The surface that the binder covered had two parts. One was a helical stretch that mixed acidic and greasy side chains, and the other was a group of strands and loops carrying tyrosines, isoleucines and serines. Both belonged to a surface antigen domain-containing protein from Methylophaga, and the binder was a 63-residue miniprotein that met them with two helices. Every structure and binding effect here was computed, and none was measured.

The target sequence was: MFSSKRLYILSLISVSLITTVTSTEASLDLLAGVEAGIDTDTAMTTHDLQQTQKILSTETIGKSHFWKNEVTGTAYEIVIDHHYSYGHYPCLAYDLIITKENNTQTKSLDACKNSNDQWISITSGATAL

The binder started as: DHHEEKEKLKEILEKIFVILLKSMIKYVRKNIKSKSSKKIGFKIIKEIQSEFNKFMLAIDDIN

Backbone model:
């Protein structure tokens, strides 16, 4: 009698653990790098946003990370400047250098890592730690 | 379950905010003619987006 109930309970726990692992990922419009397209025609595509996530996740300070989107003709470069915390969330300050049609602009940006390991965009001037 | 309710809240808030965000960007692009005023408008939109993302982080901390 006890063995059958324990086996049933273990099965339910296993199924529950599988179903509770999923969580809601942040919208692409809220990720680090969306700032590239707010005021100019240099918006990141989904691929560029994914490249940004990959680079920020290295957390390597001072190294230049460059790529060009051949579809849009826009080149991007990320250089991580330093780490900090917003509460218990890890954050990065970084430079985003955007080049299109021989025009270059630099944005000094911030991102914090959410509970889904996604880097979301923030503004450093609004950080109240 | 609190986790399921929290995830539903986050999803609803993100959907509403993304609609608002896109509307604010469109408004600035179409209706503000001065280059300096556009710059200010986009700066304000960035600050609003940052505050929303910080609020979403705070929701993750609710038990």

The first mutant put histidine in place of the binder's Gln49 and asparagine in place of Asp61, both on helix 2, and was predicted to bind worse than the start. Gln49 had hydrogen-bonded to the backbone of the target's Asp29, whereas histidine leaned on the neighbouring Leu30. Asp61 had bonded to and rested against the target's His88 and Tyr89, and asparagine kept only the bond to His88. Either loss could have mattered, and the start remained the current lead.

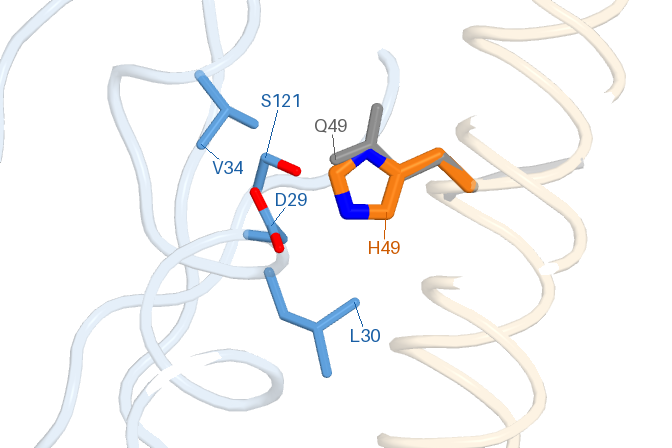
Histidine in place of Gln49 near the target's Asp29 and Leu30, with the old binder laid onto the new pose, the old side chain gray, the new one orange and the target's residues blue. Only one of the repeated predictions is pictured each time, with dashes for its possible hydrogen bonds; the discussion ignores those that don't recur across predictions.

Tyrosine in place of Glu7 on helix 1, together with aspartate in place of Ser50 on helix 2, would by prediction have made binding far weaker. Glu7 had hydrogen-bonded to the target's Thr24, while Ser50 had nestled against its Ile122 and Thr123 and bonded to the Thr123 backbone. The mutant could not be placed reliably. A charge may have been unwelcome in the serine's close quarters, but neither edit was tested alone.

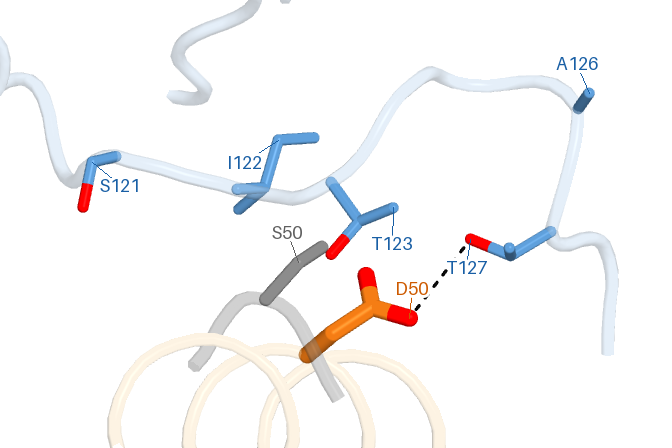
Aspartate in place of Ser50, near the target's Ile122 and Thr123.

Leucine in place of Phe42, on helix 2, gave a binder predicted to be on par with the current lead. The ring had lain against the target's Ile38 and Asp39, and leucine still reached Ile38. A smaller hydrophobic group apparently sufficed, though the edit was not kept.

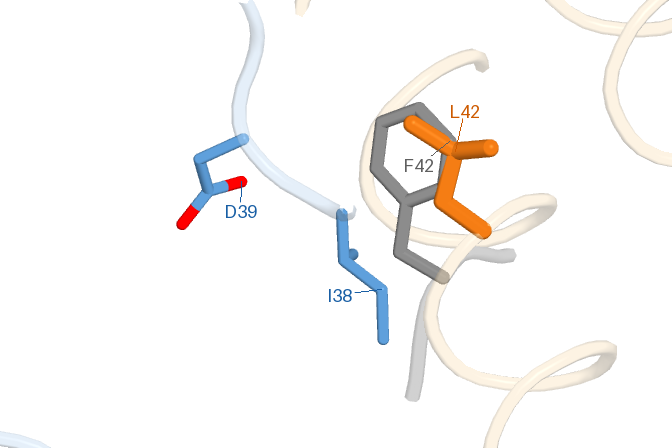
Leucine in place of Phe42, beside the target's Ile38 and Asp39.

For the mutant with tyrosine in place of Gln49, binding was expected to be far weaker than the current lead's. Glutamine had reached the backbone of the target's Asp29, but no trustworthy arrangement emerged for tyrosine. One reading was that a large, rigid ring did not fit there.

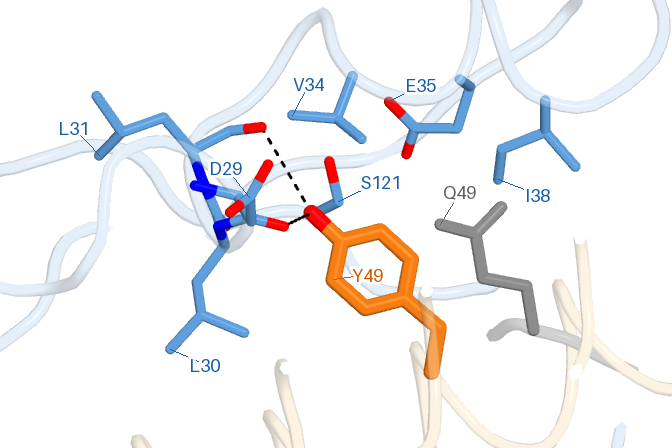
Tyrosine in place of Gln49, among the target's Asp29, Leu30, Val34 and Ser121.

With threonine in place of Glu14, on helix 1, the modelled complex seemed more tightly bound. Glutamate had bonded to the backbone of the target's Ser27 and rested on its Leu30, while threonine only grazed them, so the contacts did not explain the gain. Removing a charge from beside a greasy leucine may have helped. This mutant became the current lead.

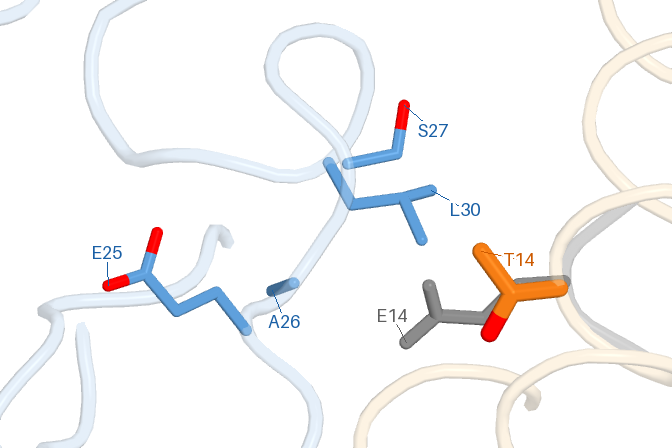
Threonine in place of Glu14, near the target's Ala26, Ser27 and Leu30.

With asparagine in place of Leu57 and methionine in place of Asp61, both on helix 2, the complex was predicted to form far less readily. Leu57 had sat among the target's Tyr86, Tyr89, Asn114 and Ile120, and Asp61 had bonded to its His88 and Tyr89. The new contacts were too uncertain to read. A polar amide plausibly made a poor substitute for leucine among those greasy side chains, though the effects of the two edits could not be separated.

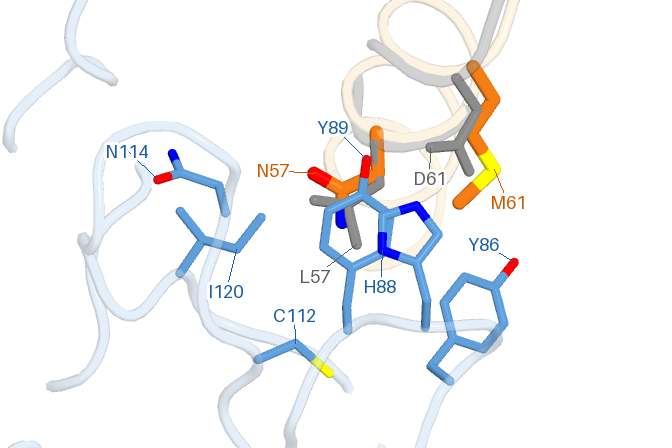
Asparagine in place of Leu57 and methionine in place of Asp61, laid onto the earlier pose, near the target's Tyr86, His88 and Tyr89.

Against the current lead, a mutant with glutamine in place of Ser50 and asparagine in place of Asp60 was computed to bind far worse. On helix 2, the serine had fitted against the target's Ile122 and Thr123, and the aspartate had hydrogen-bonded to its Ser115. Without a dependable structure, extra length at one position could not be separated from lost charge at the other.

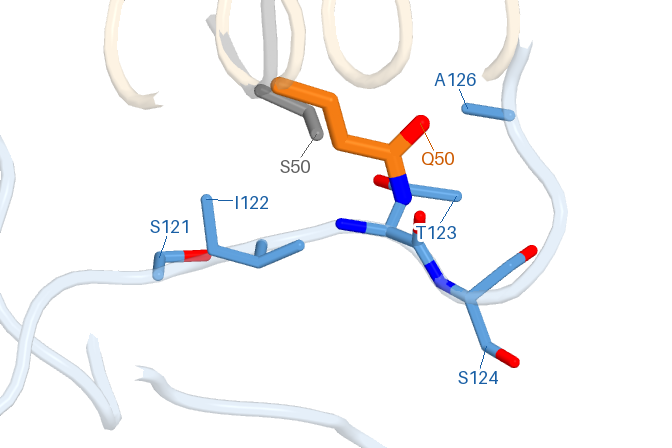
Glutamine in place of Ser50, laid onto the earlier pose, beside the target's Ile122 and Thr123.

Valine in place of Leu57 would, on this prediction, have made binding far weaker. It left no convincing model of the complex. Valine is hydrophobic too, but it is shorter and less comfortable in a helix, so it may have failed to fill leucine's space among the target's Tyr86, Tyr89 and Ile120.

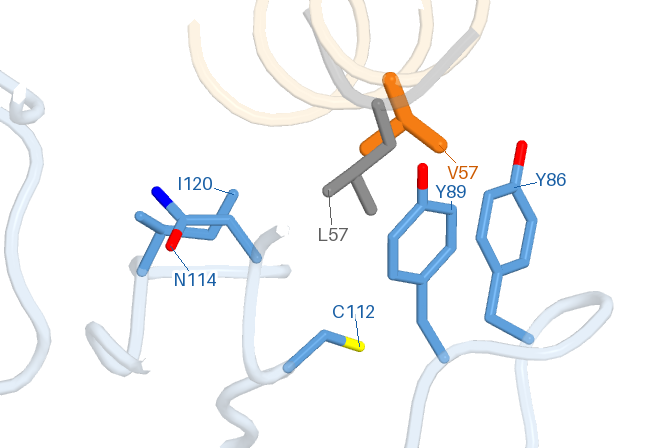
Valine in place of Leu57, laid onto the earlier pose, among the target's Tyr86, Tyr89, Asn114 and Ile120.

Aspartate in place of His3 on helix 1, with serine in place of Glu51 on helix 2, made what was predicted to be a poorer binder. In the current lead, His3 had hydrogen-bonded to the backbone of the target's Thr22, and aspartate found no lasting partner. Glu51 had made no steady contact, and serine merely brushed the target's Leu129. The lost bond was a possible cause, as was serine's weaker preference for helices.

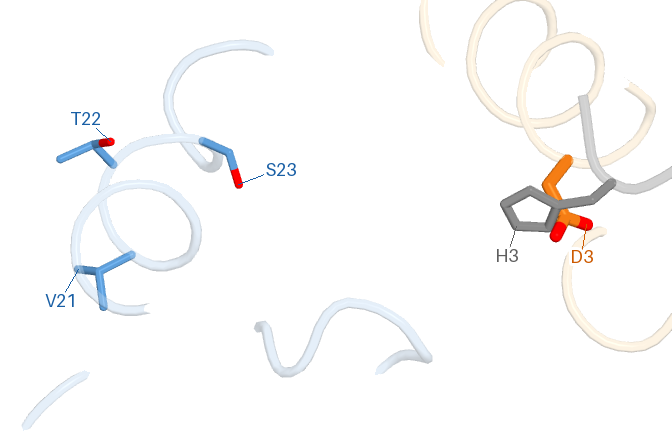
Aspartate in place of His3, near the target's Val21, Thr22 and Ser23.

For tyrosine in place of Phe42 combined with phenylalanine in place of Leu57, the expected binding was far weaker than the current lead's. Tyrosine kept the contacts with the target's Ile38 and Asp39. The new ring at 57 still met the target's Tyr86, Tyr89 and Asn114, but traded Ile120 for Cys112 and Lys113. The binder's Glu7 and Asn53 also lost hydrogen bonds, to the target's Thr24 and Leu30 respectively. The bulk at 57 may have nudged the helix out of place, though the pairing left that unproven.

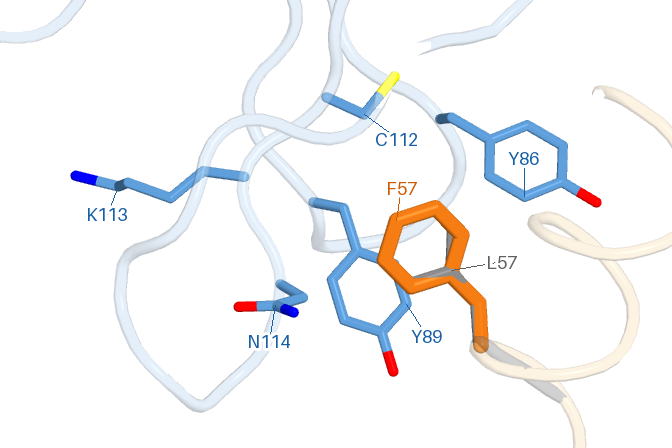
Phenylalanine in place of Leu57, with the old binder laid onto the new pose, near the target's Tyr86, Tyr89, Cys112 and Lys113.

With serine in place of Asn53, on helix 2, the modelled complex seemed far more loosely bound. Asparagine had bonded to the backbones of the target's Leu30 and Ser121 while resting on its Ile120. Serine kept only the Ser121 bond, and the binder's Gln49 switched from the target's Asp29 to Ser121 as well. Asparagine's longer side chain appeared to bridge the helical and strand parts of the site in a way that serine could not.

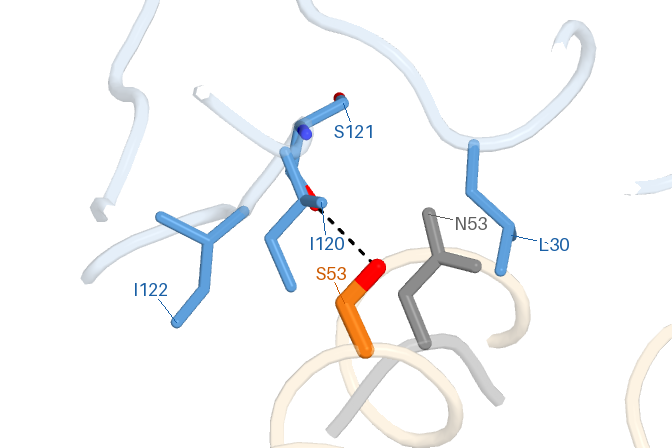
Serine in place of Asn53, among the target's Leu30, Ile120 and Ser121.

With arginine in place of Lys22 on helix 1 and methionine in place of Phe55 on helix 2, the complex was predicted to form more readily. Arginine kept lysine's salt bridge to the target's Asp29, and neither residue at 55 steadily touched the target. Arginine's broad charged group pairs well with carboxylates, but the contacts did not show which edit helped. Both joined Thr14 in the current lead.

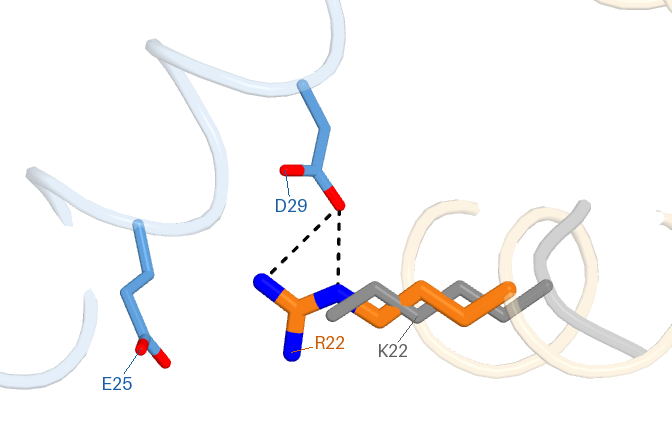
Arginine in place of Lys22, near the target's Glu25 and Asp29.

Compared with that lead, the mutant with valine in place of Asp60 was computed to bind far worse. Its position on the target was left unresolved. Aspartate had hydrogen-bonded to the target's Ser115, which a valine side chain cannot do, suggesting that this polar contact mattered.

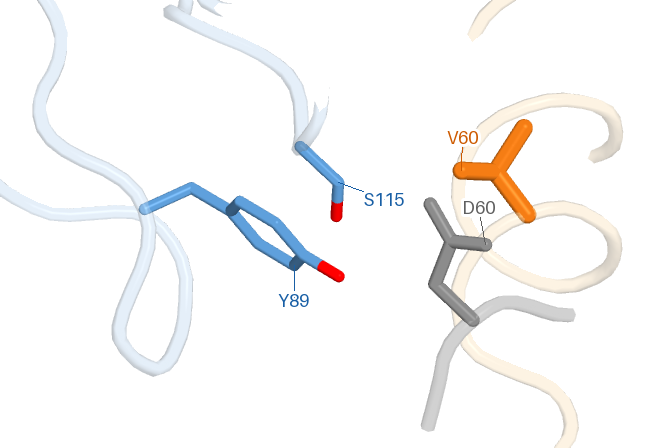
Valine in place of Asp60, laid onto the earlier pose, near the target's Tyr89 and Ser115.

Alanine in place of Asp61 would, by prediction, have left binding about the same. The hydrogen bonds to the target's His88 and Tyr89 gave way to a faint touch on Tyr89, while the binder's Lys46 picked up contact with the target's Ile38. Those bonds therefore looked dispensable, which cast more suspicion on the histidine in the first mutant. The current lead kept its aspartate.

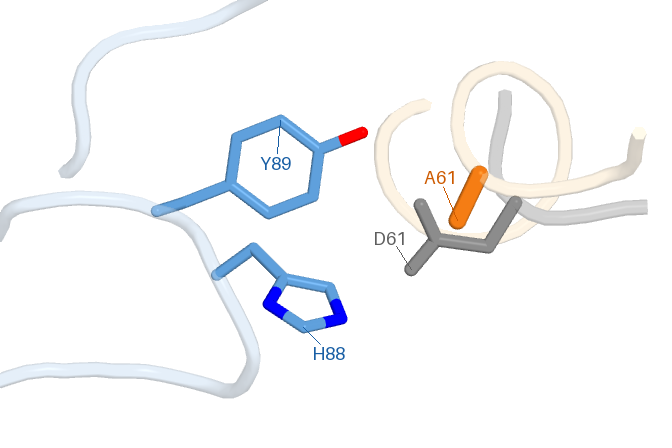
Alanine in place of Asp61, beside the target's His88 and Tyr89.

Leucine in place of Gln49 gave what was predicted to be a better binder than the current lead. In that lead, glutamine only skimmed the target's Asp29, Leu30, Val34 and Ser121, whereas leucine settled against Leu30 and Ser121. The binder's Lys46 also exchanged contact with the target's Glu35 for Ile38 and a salt bridge to Asp39, although it came near the target's similarly charged Lys107. The spot seemed to prefer a flexible hydrophobic side chain to an amide or a ring, and the edit was carried forward.

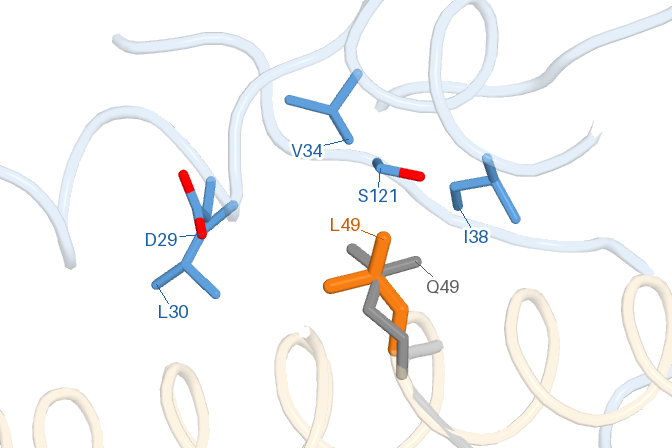
Leucine in place of Gln49, among the target's Leu30, Val34 and Ser121.

For the mutant with tryptophan in place of Asn53 and valine in place of Lys54, both on helix 2, binding was expected to be far weaker than the current lead's. Asn53 had bridged the target's Leu30 and Ser121, and Lys54 had lain along its Tyr86 and Ile122. No reliable structure emerged. Losing the bridge would fit the result for serine at 53, but the valine may have contributed.

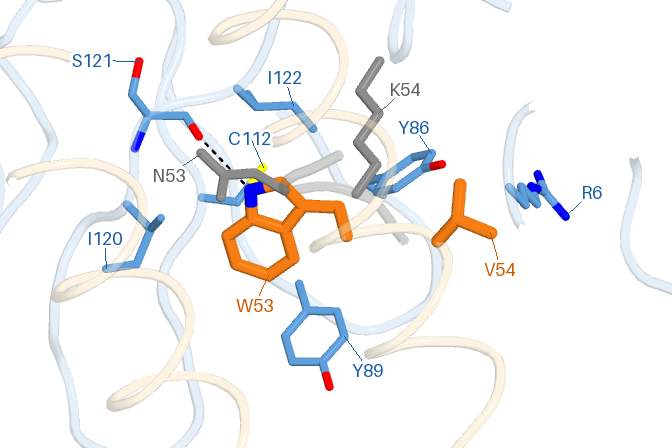
Tryptophan in place of Asn53 and valine in place of Lys54, near the target's Tyr86, Ile120, Ser121 and Ile122.

With phenylalanine in place of Thr14, the modelled complex seemed far more loosely bound. In the current lead, threonine had come to rest on the target's Ala26 and Leu30, but phenylalanine held no stable contact. The binder shifted, and its Val18, Lys46 and Lys54 lost contacts with the target's Ala26, Thr123 and Ile122 respectively. The ring was probably too large for the space.

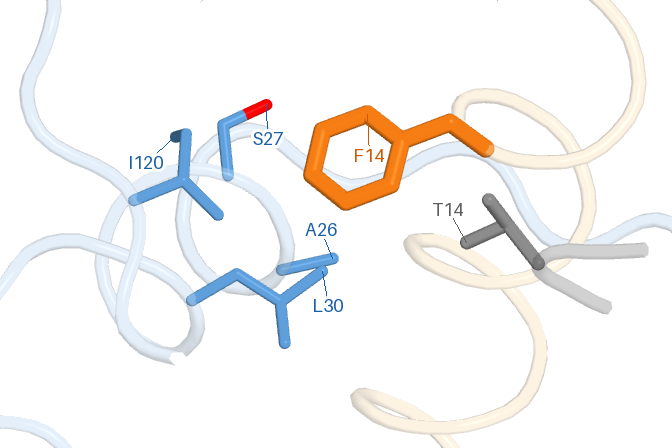
Phenylalanine in place of Thr14, near the target's Ala26, Ser27 and Leu30.

The best design overall carried Thr14, Arg22, Leu49 and Met55, and was predicted to bind far better than the start, with a confidently modelled interface.

Its sequence was: DHHEEKEKLKEILTKIFVILLRSMIKYVRKNIKSKSSKKIGFKIIKEILSEFNKMMLAIDDIN

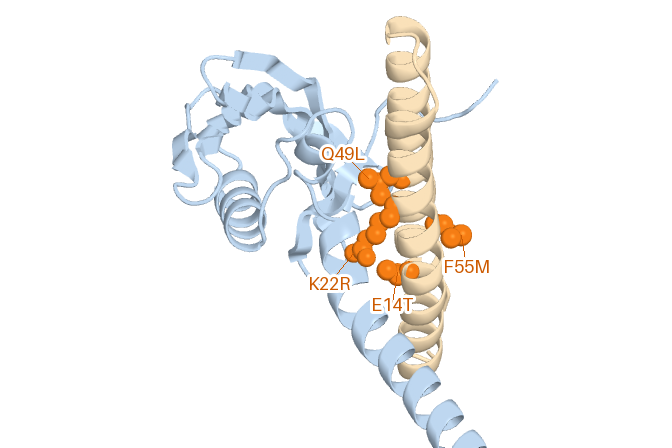
The whole final complex, with the target pale blue, the binder pale orange and the side chains that differ from the start as orange spheres.

The predictions favored a binder that gathered a small, uncharged threonine at 14 and a leucine at 49 around the target's Leu30, kept asparagine at 53 to bridge the two parts of the site, and set leucine at 57 among the target's tyrosines. They also favored aspartate at 60 facing the target's Ser115 and, on the weaker evidence of paired edits, a small serine at 50 and arginine at 22, which in the best design reached the target's Glu25 and Asp29. The binder tolerated leucine at 42 and alanine at 61. What the predictions argued against was an aromatic ring at 14 or 49, a shorter side chain at 53 or 57, valine at 60 and, less certainly, extra bulk at 50, 53 or 57.